# Fitting a nanobody to the helices of a monooxygenase

The starting design is a nanobody that lies against a helical face of its target, an antibiotic biosynthesis monooxygenase from Cyanophyceae. All structures and binding outcomes here are computed predictions, not measurements.

Target sequence: MVASGPIPQAVSPQEDRSTMTGVVRTIGKVIAKPGKADALKALLMEVTELARENPGCLRFELLQGHANPGEFVTLGTWQDDAAFQSHFRSGYIDEFMREIPDLVDHPPDIQWYSPVM

Starting design: EVQLVESGGGLVQPGGSLRLSCAASGFPFEYSALSWVRQAPGKGLEWIGRIWDDGSTDYNPSLKSLVTISRDNSKNTLYLQMNSLRAEDTATYYCAKPLLLARYAPDPLGAIRYWGQGTTVTVSS

Predicted structure:
């Protein structure tokens, strides 16, 4: 065999960027309009239940603010980016986004991170 | 803790009527959907219908002429009114809580996450 042909770089279908991604951590912040905290909480409890059913969800928590009981924070831990993307693009998130316009003044603030330590 | 407790089952003659109740606690009832499901002896689960938080209802088409689902948010209570009962309506009837955010799914049983213990209705002469 001689022929170690050099390797062109056929590229586009080539790299799977998901192999570079380990655990993803997410922080979501959602703030209810005055008088809407209980309704928003009910929906966020459902998001929490459904997120925890995802096979790649390692942890998902819902927190309510002490200083502002209308402020809610979600903390997610996902085994990889594909798991987070499956959650983020799920039908239950679509339904949540459809339900909340009367409950919040601003879109949910959702950020995601790679752990450093 | 979510709790759903059915009552009102029993023996009824064919052609009779019966109203079942479900007392709910442990969740924000007024912001939640509720369902009724039944299981005849030796059969699978059959979804009866659901009532949404705004009071609108969806029914299993094969049952909708026989049943009416209603709710009383002041009492945290779900109701199932059944009329013109037949022997084939003999079953255990369950109060169930689906998730609102799972309503996109085509199978309404798949949206259910909490179940009551059931109440038995026997239609027999």
């Amino acid at each position: 065999m001689v022929a170690s042909g050099p390797i062109p770089q056929a590229v586009s279908p080539q790299e799977d960027r998901s192999t570079m991604t380990g655990v993803v951590r997410t922080i979501g912040k959602v703030i209810a309009k005055p008088g809407k905290a209980d309704a928003l909480k009910a929906l966020l409890m459902e998001v929490t239940e459904l997120a925890r059913e995802n096979p790649g969800c390692l942890r998902f928590e819902l927190l309510q603010g002490h200083a502002n009981p209308g402020e809610f924070v979600t903390l997610g831990t996902w085994q990889d980016d594909a798991a987070f993307q499956s959650h983020f693009r799920s039908g239950y998130i679509d339904e949540f986004m459809r339900e909340i316009p009367d409950l919040v003044d601003h879109p949910p603030d959702i950020q995601w991170y790679s752990p450093v330590m | 803790e979510v709790q759903l407790v059915e009552s009102g089952g029993g023996l009824v003659q064919p052609g009779g009527s019966l109203r079942l109740s479900c007392a709910a606690s442990g969740f924000p009832f007024e912001y939640s959907a509720l369902s009724w499901v039944r299981q005849a002896p030796g059969k699978g689960l059959e979804w009866i219908g659901r009532i949404w938080d705004d009071g609108s209802t969806d029914y299993n088409p094969s049952l909708k002429s026989l049943v009416t689902i209603s709710r009383d948010n002041s009492k945290n209570t779900l109701y199932l009114q059944m009329n013109s009962l037949r022997a084939e309506d003999t079953a255990t009837y369950y109060c169930a809580k689906p998730l609102l955010l799972a309503r996109y799914a085509p199978d309404p049983l798949g949206a259910i996450r909490y179940w009551g213990q059931g109440t038995t209705v026997t239609v027999s002469s």

Numbering runs sequentially along each chain and follows no antibody scheme.

The binder's CDR3 loop makes most of the contacts. Its Leu101 sits in a pocket formed by the target's Leu43, Glu46, Val47, Tyr92, Glu95 and Phe96. Around this pocket, the binder forms salt bridges to target glutamates: Lys97 to Glu46, Arg103 to Glu95 and Glu99, and Arg113 to Glu53. From CDR1, Pro28 and Tyr31 cover a patch around the target's Ala42.

Each mutant is made from, and compared with, the best design so far, called the incumbent. All edits are to the binder.

## The pocket and its acidic border

The first mutant changes tyrosine 31 to arginine, leucine 101 to phenylalanine and tyrosine 104 to isoleucine. Tyr31 rests on the target's Asp38, Ala39 and Ala42, Leu101 fills the pocket, and Tyr104 lies against target Gly91 and Tyr92. For this variant, the predicted strength of binding shrinks sharply. It has no reliable modeled position. Phenylalanine may crowd the pocket, but the edits cannot be judged separately.

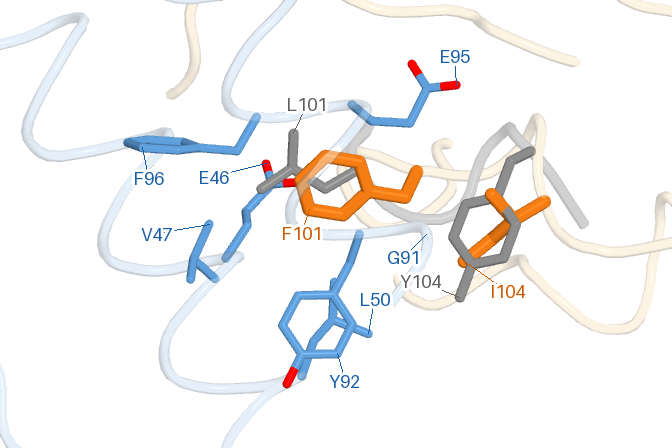
Leucine 101 to phenylalanine and tyrosine 104 to isoleucine near target Gly91, Tyr92 and Phe96, with old side chains gray, new ones orange and target residues blue. These views use one predicted model apiece and draw its polar contacts as dashes; some don't hold up in repeat predictions, and the text doesn't count them.

The next edit is arginine 113 to lysine. Arg113 leans on the target's Glu53 and pairs with its charge. Applied to this binder, the edit yields a far looser predicted binder, whose placement is uncertain. Since lysine is also positive, arginine's reach and flat, hydrogen-bonding guanidinium group probably matter.

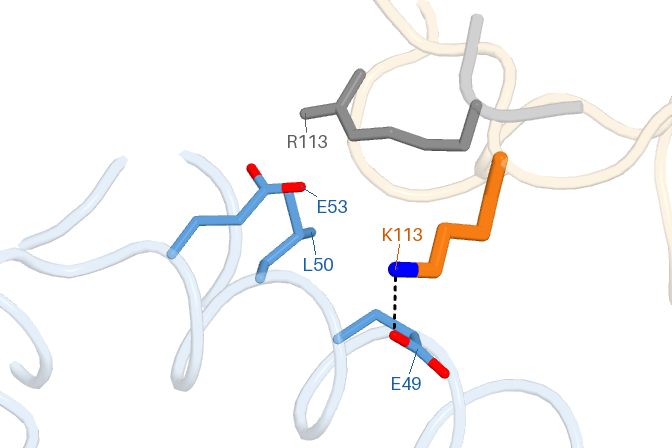
Arginine 113 to lysine beside target Glu49, Leu50 and Glu53.

Another mutant combines lysine 97 to arginine, leucine 99 to tyrosine and leucine 100 to asparagine. The target's Glu46 meets both Lys97 and the Leu100 backbone, while Leu99 touches target Glu46, Glu49 and Leu50. Set against the incumbent, the variant is predicted to bind about the same, and it is not kept. Tyr99 adds a hydrogen bond to target Glu49 and Asn100 keeps the backbone bond, but Arg97 only grazes Glu46. Gains and losses may cancel.

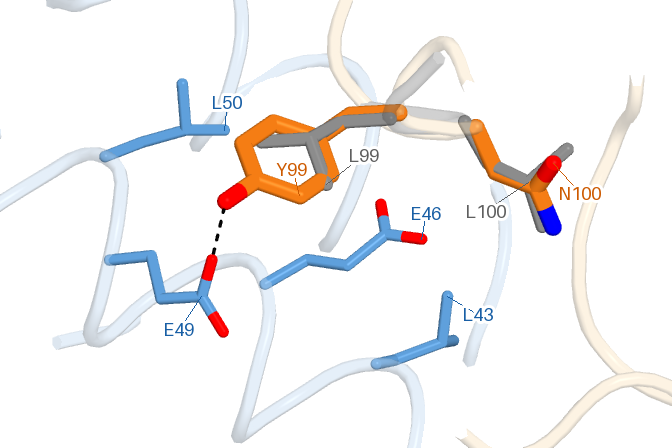
Leucine 99 to tyrosine and leucine 100 to asparagine near target Glu46, Glu49 and Leu50.

Leucine 101 to histidine alters only the residue in the pocket. Modeling suggests that, upon this edit, the binder loses much of its affinity. No dependable arrangement emerges. A polar ring is probably a poor partner for the target's nonpolar Leu43, Val47 and Phe96.

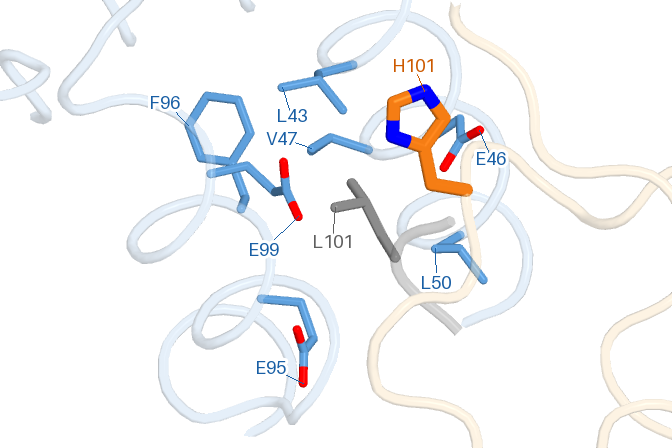
Leucine 101 to histidine, overlaid on the incumbent's pose, among target Leu43, Val47 and Phe96.

Arginine 113 to glutamate reverses the charge facing the target's Glu53. With this edit, predicted binding weakens greatly. The new contacts are uncertain, but a carboxylate here would likely be repelled by target Glu49 and Glu53.

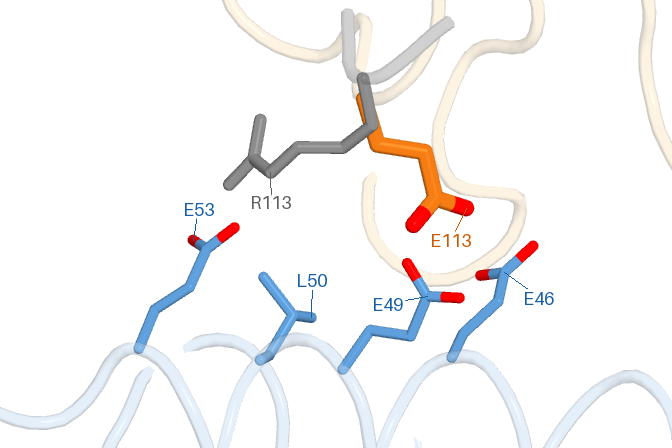
Arginine 113 to glutamate near target Glu49 and Glu53.

Tyrosine 104 to phenylalanine, arginine 113 to glutamine and tyrosine 114 to arginine come together. On the target, the first old residue touches Gly91 and Tyr92, the second pairs with Glu53, and the third hydrogen-bonds to Glu49. For this variant, the computed strength of binding falls steeply, and the complex is poorly defined. Losing Arg113 could suffice, although the other edits may contribute.

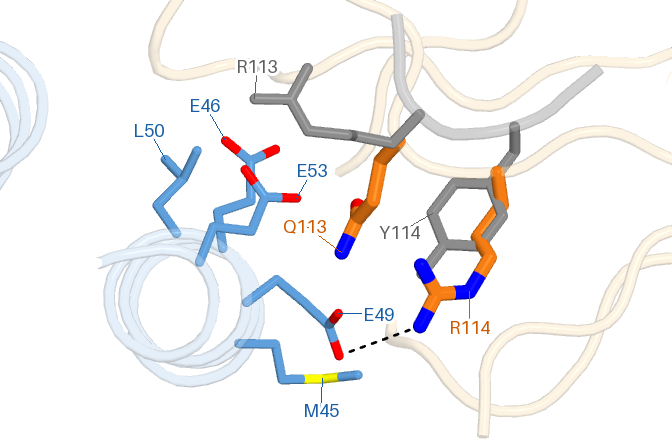
Arginine 113 to glutamine and tyrosine 114 to arginine near target Met45, Glu49 and Glu53.

## CDR3 along the target's Glu46 and Leu50

Leucine 100 to asparagine now appears alone. Leu100 hydrogen-bonds to the target's Glu46 through its backbone. The edit yields a tighter predicted binder, which becomes the incumbent. Asn100 keeps that bond and adds one to target Glu99, a plausible source of the gain. Elsewhere, the binder's Ala102 meets target Leu50, while CDR1 gives up some contact.

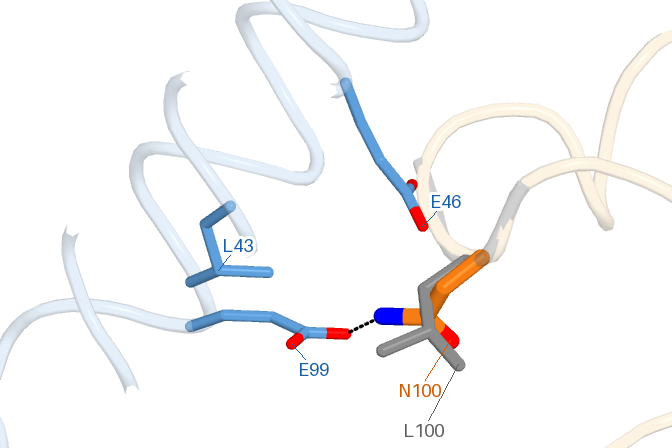
Leucine 100 to asparagine near target Leu43, Glu46 and Glu99.

Leucine 99 to asparagine replaces a side chain lying on the target's Glu46, Glu49 and Leu50. Compared with the incumbent, the variant is predicted to bind tighter, and it takes over. Asn99 still touches Leu50 and now hydrogen-bonds to Glu49 and the backbone of Glu46, suggesting that a small amide suits this polar spot.

The binder also shifts, bringing its Phe27 onto target Met45 and its Pro28 onto target Asp38 and Lys41. Its Leu101 loses a backbone bond to Glu46, its Arg103 the salt bridge to Glu99, and its Tyr104 a contact with Glu95.

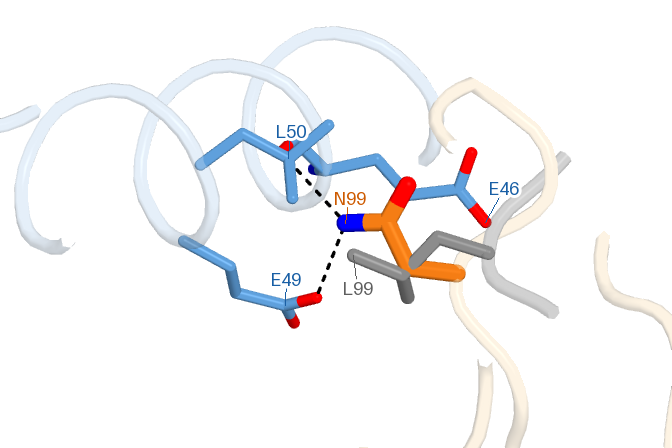
Leucine 99 to asparagine beside target Glu46, Glu49 and Leu50.

The next mutant carries aspartate 53 to asparagine, alanine 102 to leucine and proline 106 to lysine. Of these binder residues, only Ala102 steadily touches the target, at Leu50. Modeling suggests that the binder gains affinity, and all three edits are carried forward. Leu102 stays on Leu50, while Asn53 and Lys106 make no lasting contact. The binder's Lys97 again pairs with target Glu46, and CDR1 resettles with Pro28 on target Met45 and Tyr31 on target Ala42. Fuller nonpolar contact or a more positive charge near this acidic face could help, but neither is isolated.

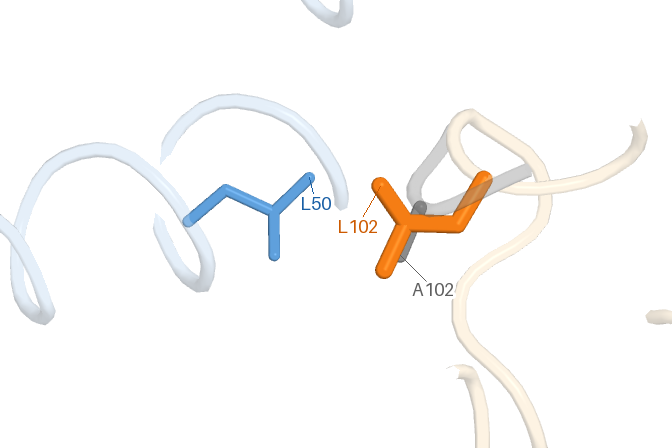
Alanine 102 to leucine beside target Leu50.

Asparagine 99 to arginine exchanges the amide bonded to the target's Glu46 and Glu49 for a long, positive side chain. With this edit, predicted binding weakens severely, leaving no trustworthy placement. Arginine may be unable to reproduce those close bonds despite its complementary charge.

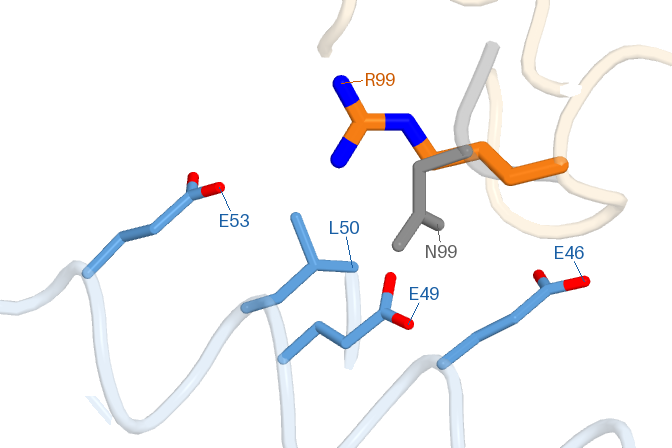
Asparagine 99 to arginine near target Glu46, Glu49 and Glu53.

## CDR1 and the neighboring CDR3 contacts

Tyrosine 31 to methionine replaces the ring covering the target's Asp38, Ala39 and Ala42. For this variant, the predicted strength of binding shrinks. Met31 touches the same residues, so the contacts alone do not explain the loss. A rigid ring may cover these small side chains better than a flexible chain does.

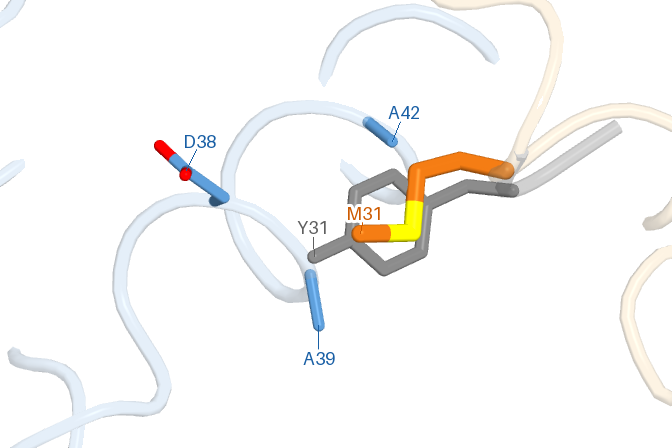
Tyrosine 31 to methionine beside target Asp38, Ala39 and Ala42.

Tyrosine 31 to isoleucine offers the same patch a branched side chain. Applied to the incumbent, it yields a much looser predicted binder. Ile31 makes no steady contact and the binder's Pro28 leaves target Met45, although its Arg103 gains a salt bridge to target Glu95. Isoleucine is probably too short to reach the patch.

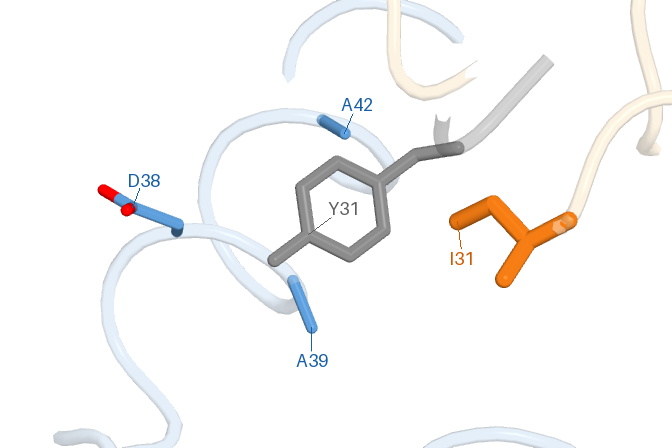
Tyrosine 31 to isoleucine near target Asp38, Ala39 and Ala42.

In CDR3, asparagine 99 to aspartate and asparagine 100 to aspartate accompany leucine 101 to phenylalanine. Both asparagines bond to the target's Glu46, and Leu101 occupies the pocket. Against the incumbent, the variant is expected to bind far more weakly, and its contacts are unresolved. Charge repulsion and crowding of the pocket are both plausible causes.

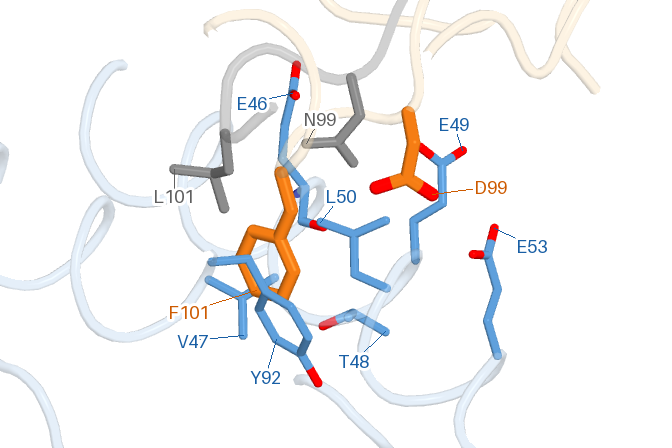
Leucine 101 to phenylalanine and asparagine 99 to aspartate, overlaid on the incumbent's pose, near target Glu46, Glu49 and Tyr92.

Another mutant joins tyrosine 31 to leucine, serine 32 to phenylalanine and asparagine 99 to proline. Tyr31 covers its patch, Ser32 brushes target Glu46, and Asn99 bonds to target Glu46 and Glu49. Modeling suggests that the binder loses a great deal of affinity, with no clear docking position. Proline lacks the amide side chain and constrains the loop, but the CDR1 edits could also be responsible.

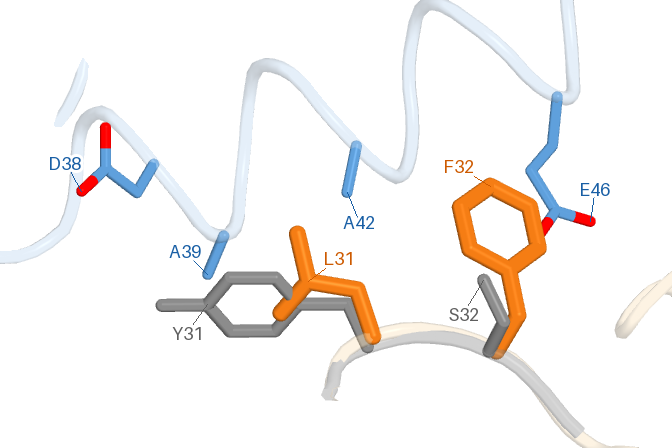
Tyrosine 31 to leucine and serine 32 to phenylalanine, overlaid on the incumbent's pose, near target Asp38, Ala42 and Glu46.

Serine 32 to tyrosine comes with leucine 109 to isoleucine and arginine 113 to asparagine. Ser32 scarcely reaches the target, Leu109 has no regular partner there, and Arg113 lies across target Glu49 and Glu53. With these edits, predicted binding weakens drastically. The binder cannot be placed reliably, as with the other replacements of Arg113, so the lost salt bridge is a likely contributor.

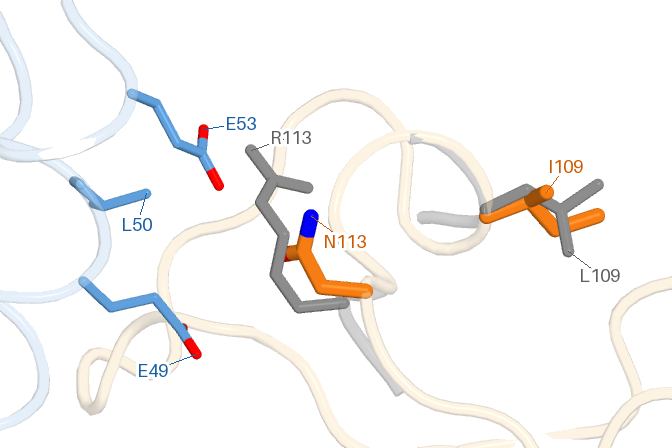
Arginine 113 to asparagine and leucine 109 to isoleucine, overlaid on the incumbent's pose, with target Glu49, Leu50 and Glu53.

## The edges of the interface

Proline 28 to leucine changes a residue touching the target's Ala42 and Met45. For this variant, the predicted strength of binding persists at about the same level, and the incumbent stays. Leu28 rests on target Lys41 and Ala42, apparently trading one peripheral contact for another.

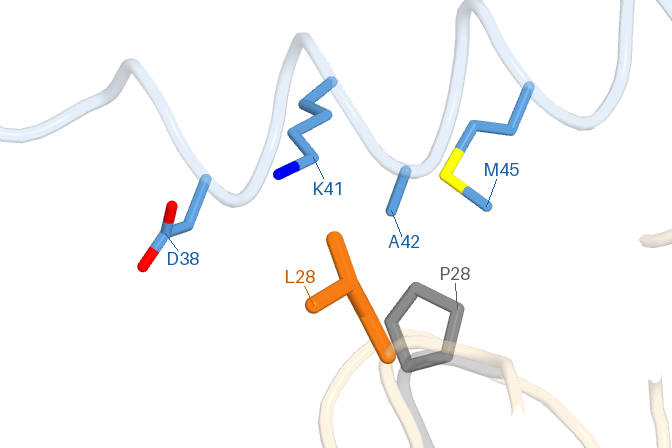
Proline 28 to leucine near target Lys41, Ala42 and Met45.

The next mutant combines proline 28 to threonine, asparagine 100 to leucine and alanine 105 to leucine. Pro28 touches target Ala42 and Met45, Asn100 lies against target Glu46, and Ala105 has no steady contact. Together the edits yield a tighter predicted binder, the new incumbent. Leu100 preserves the contact and backbone bond with Glu46, while Thr28 and Leu105 do not consistently meet the target. The binder's Tyr104 settles onto target Gly91 and Tyr92, so the benefit may come through loop shape, though no single edit can claim it.

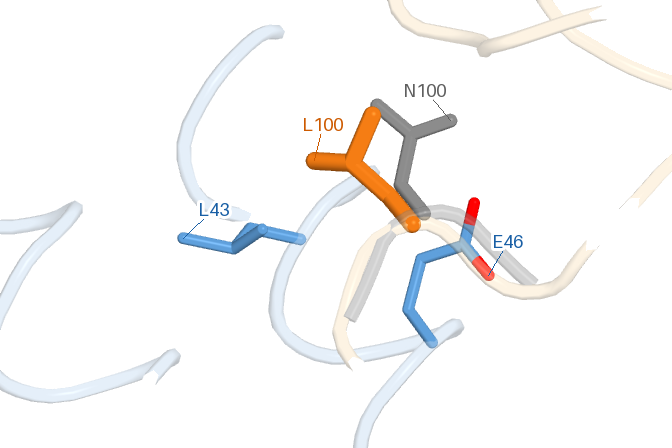
Asparagine 100 to leucine beside target Leu43 and Glu46.

Arginine 103 to tyrosine replaces a residue that leans on the target's Glu95 and forms a salt bridge with its Glu99. Relative to the incumbent, the variant is predicted to bind far more weakly. Its geometry is uncertain, but a neutral ring presumably cannot replace a positive charge between these glutamates.

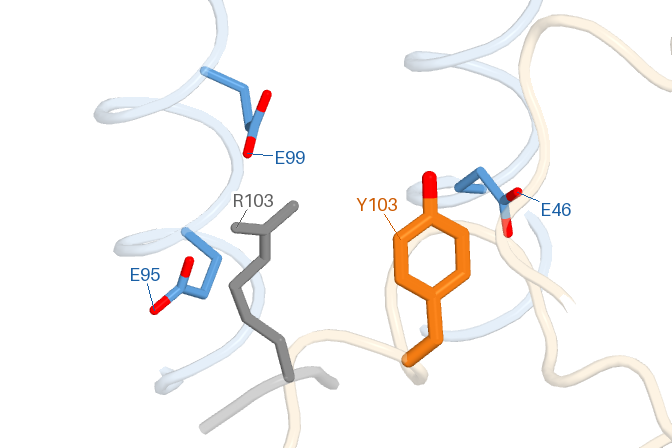
Arginine 103 to tyrosine, overlaid on the incumbent's pose, near target Glu95 and Glu99.

## The whole interface

The best design overall differs from the start by carrying Thr28, Asn53, Asn99, Leu102, Leu105 and Lys106. It is predicted to bind far better, and its interface is modeled with confidence.

Final design: EVQLVESGGGLVQPGGSLRLSCAASGFTFEYSALSWVRQAPGKGLEWIGRIWNDGSTDYNPSLKSLVTISRDNSKNTLYLQMNSLRAEDTATYYCAKPNLLLRYLKDPLGAIRYWGQGTTVTVSS

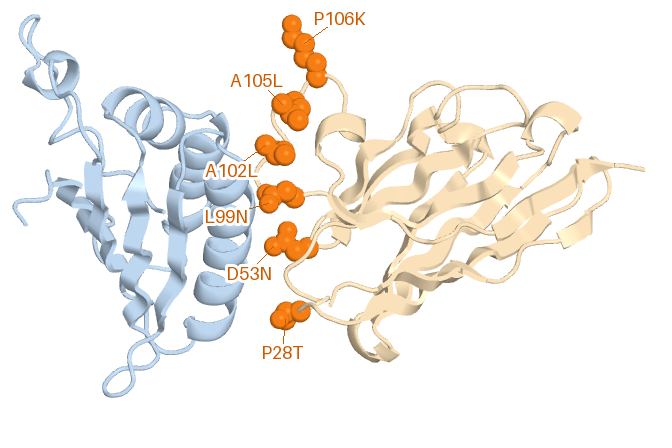
The final complex, with the target pale blue, the binder pale orange and side chains that differ from the start as orange spheres.

Against this target, the predictions favor a nonpolar center bordered by partners for glutamates. In the binder, Leu101 fills the pocket and Leu102 covers target Leu50. Arg113 pairs with target Glu53, Arg103 with target Glu99 and Lys97 with target Glu46. A small neutral amide at binder position 99 hydrogen-bonds to target Glu46 and Glu49, and the binder's Tyr114 also bonds to the latter. Tyrosines at binder positions 31 and 104 cover the flanking patches, although only the former is tested alone. Positions 28 and 100 are more tolerant, with 100 bonding through its backbone as either leucine or asparagine.

The predictions disfavor replacing the binder's Arg113, even with lysine, and placing histidine at 101, arginine at 99, tyrosine at 103, or methionine or isoleucine at 31. Phenylalanine at 101 and aspartates at 99 and 100 also look unfavorable, though that evidence comes only from combined edits.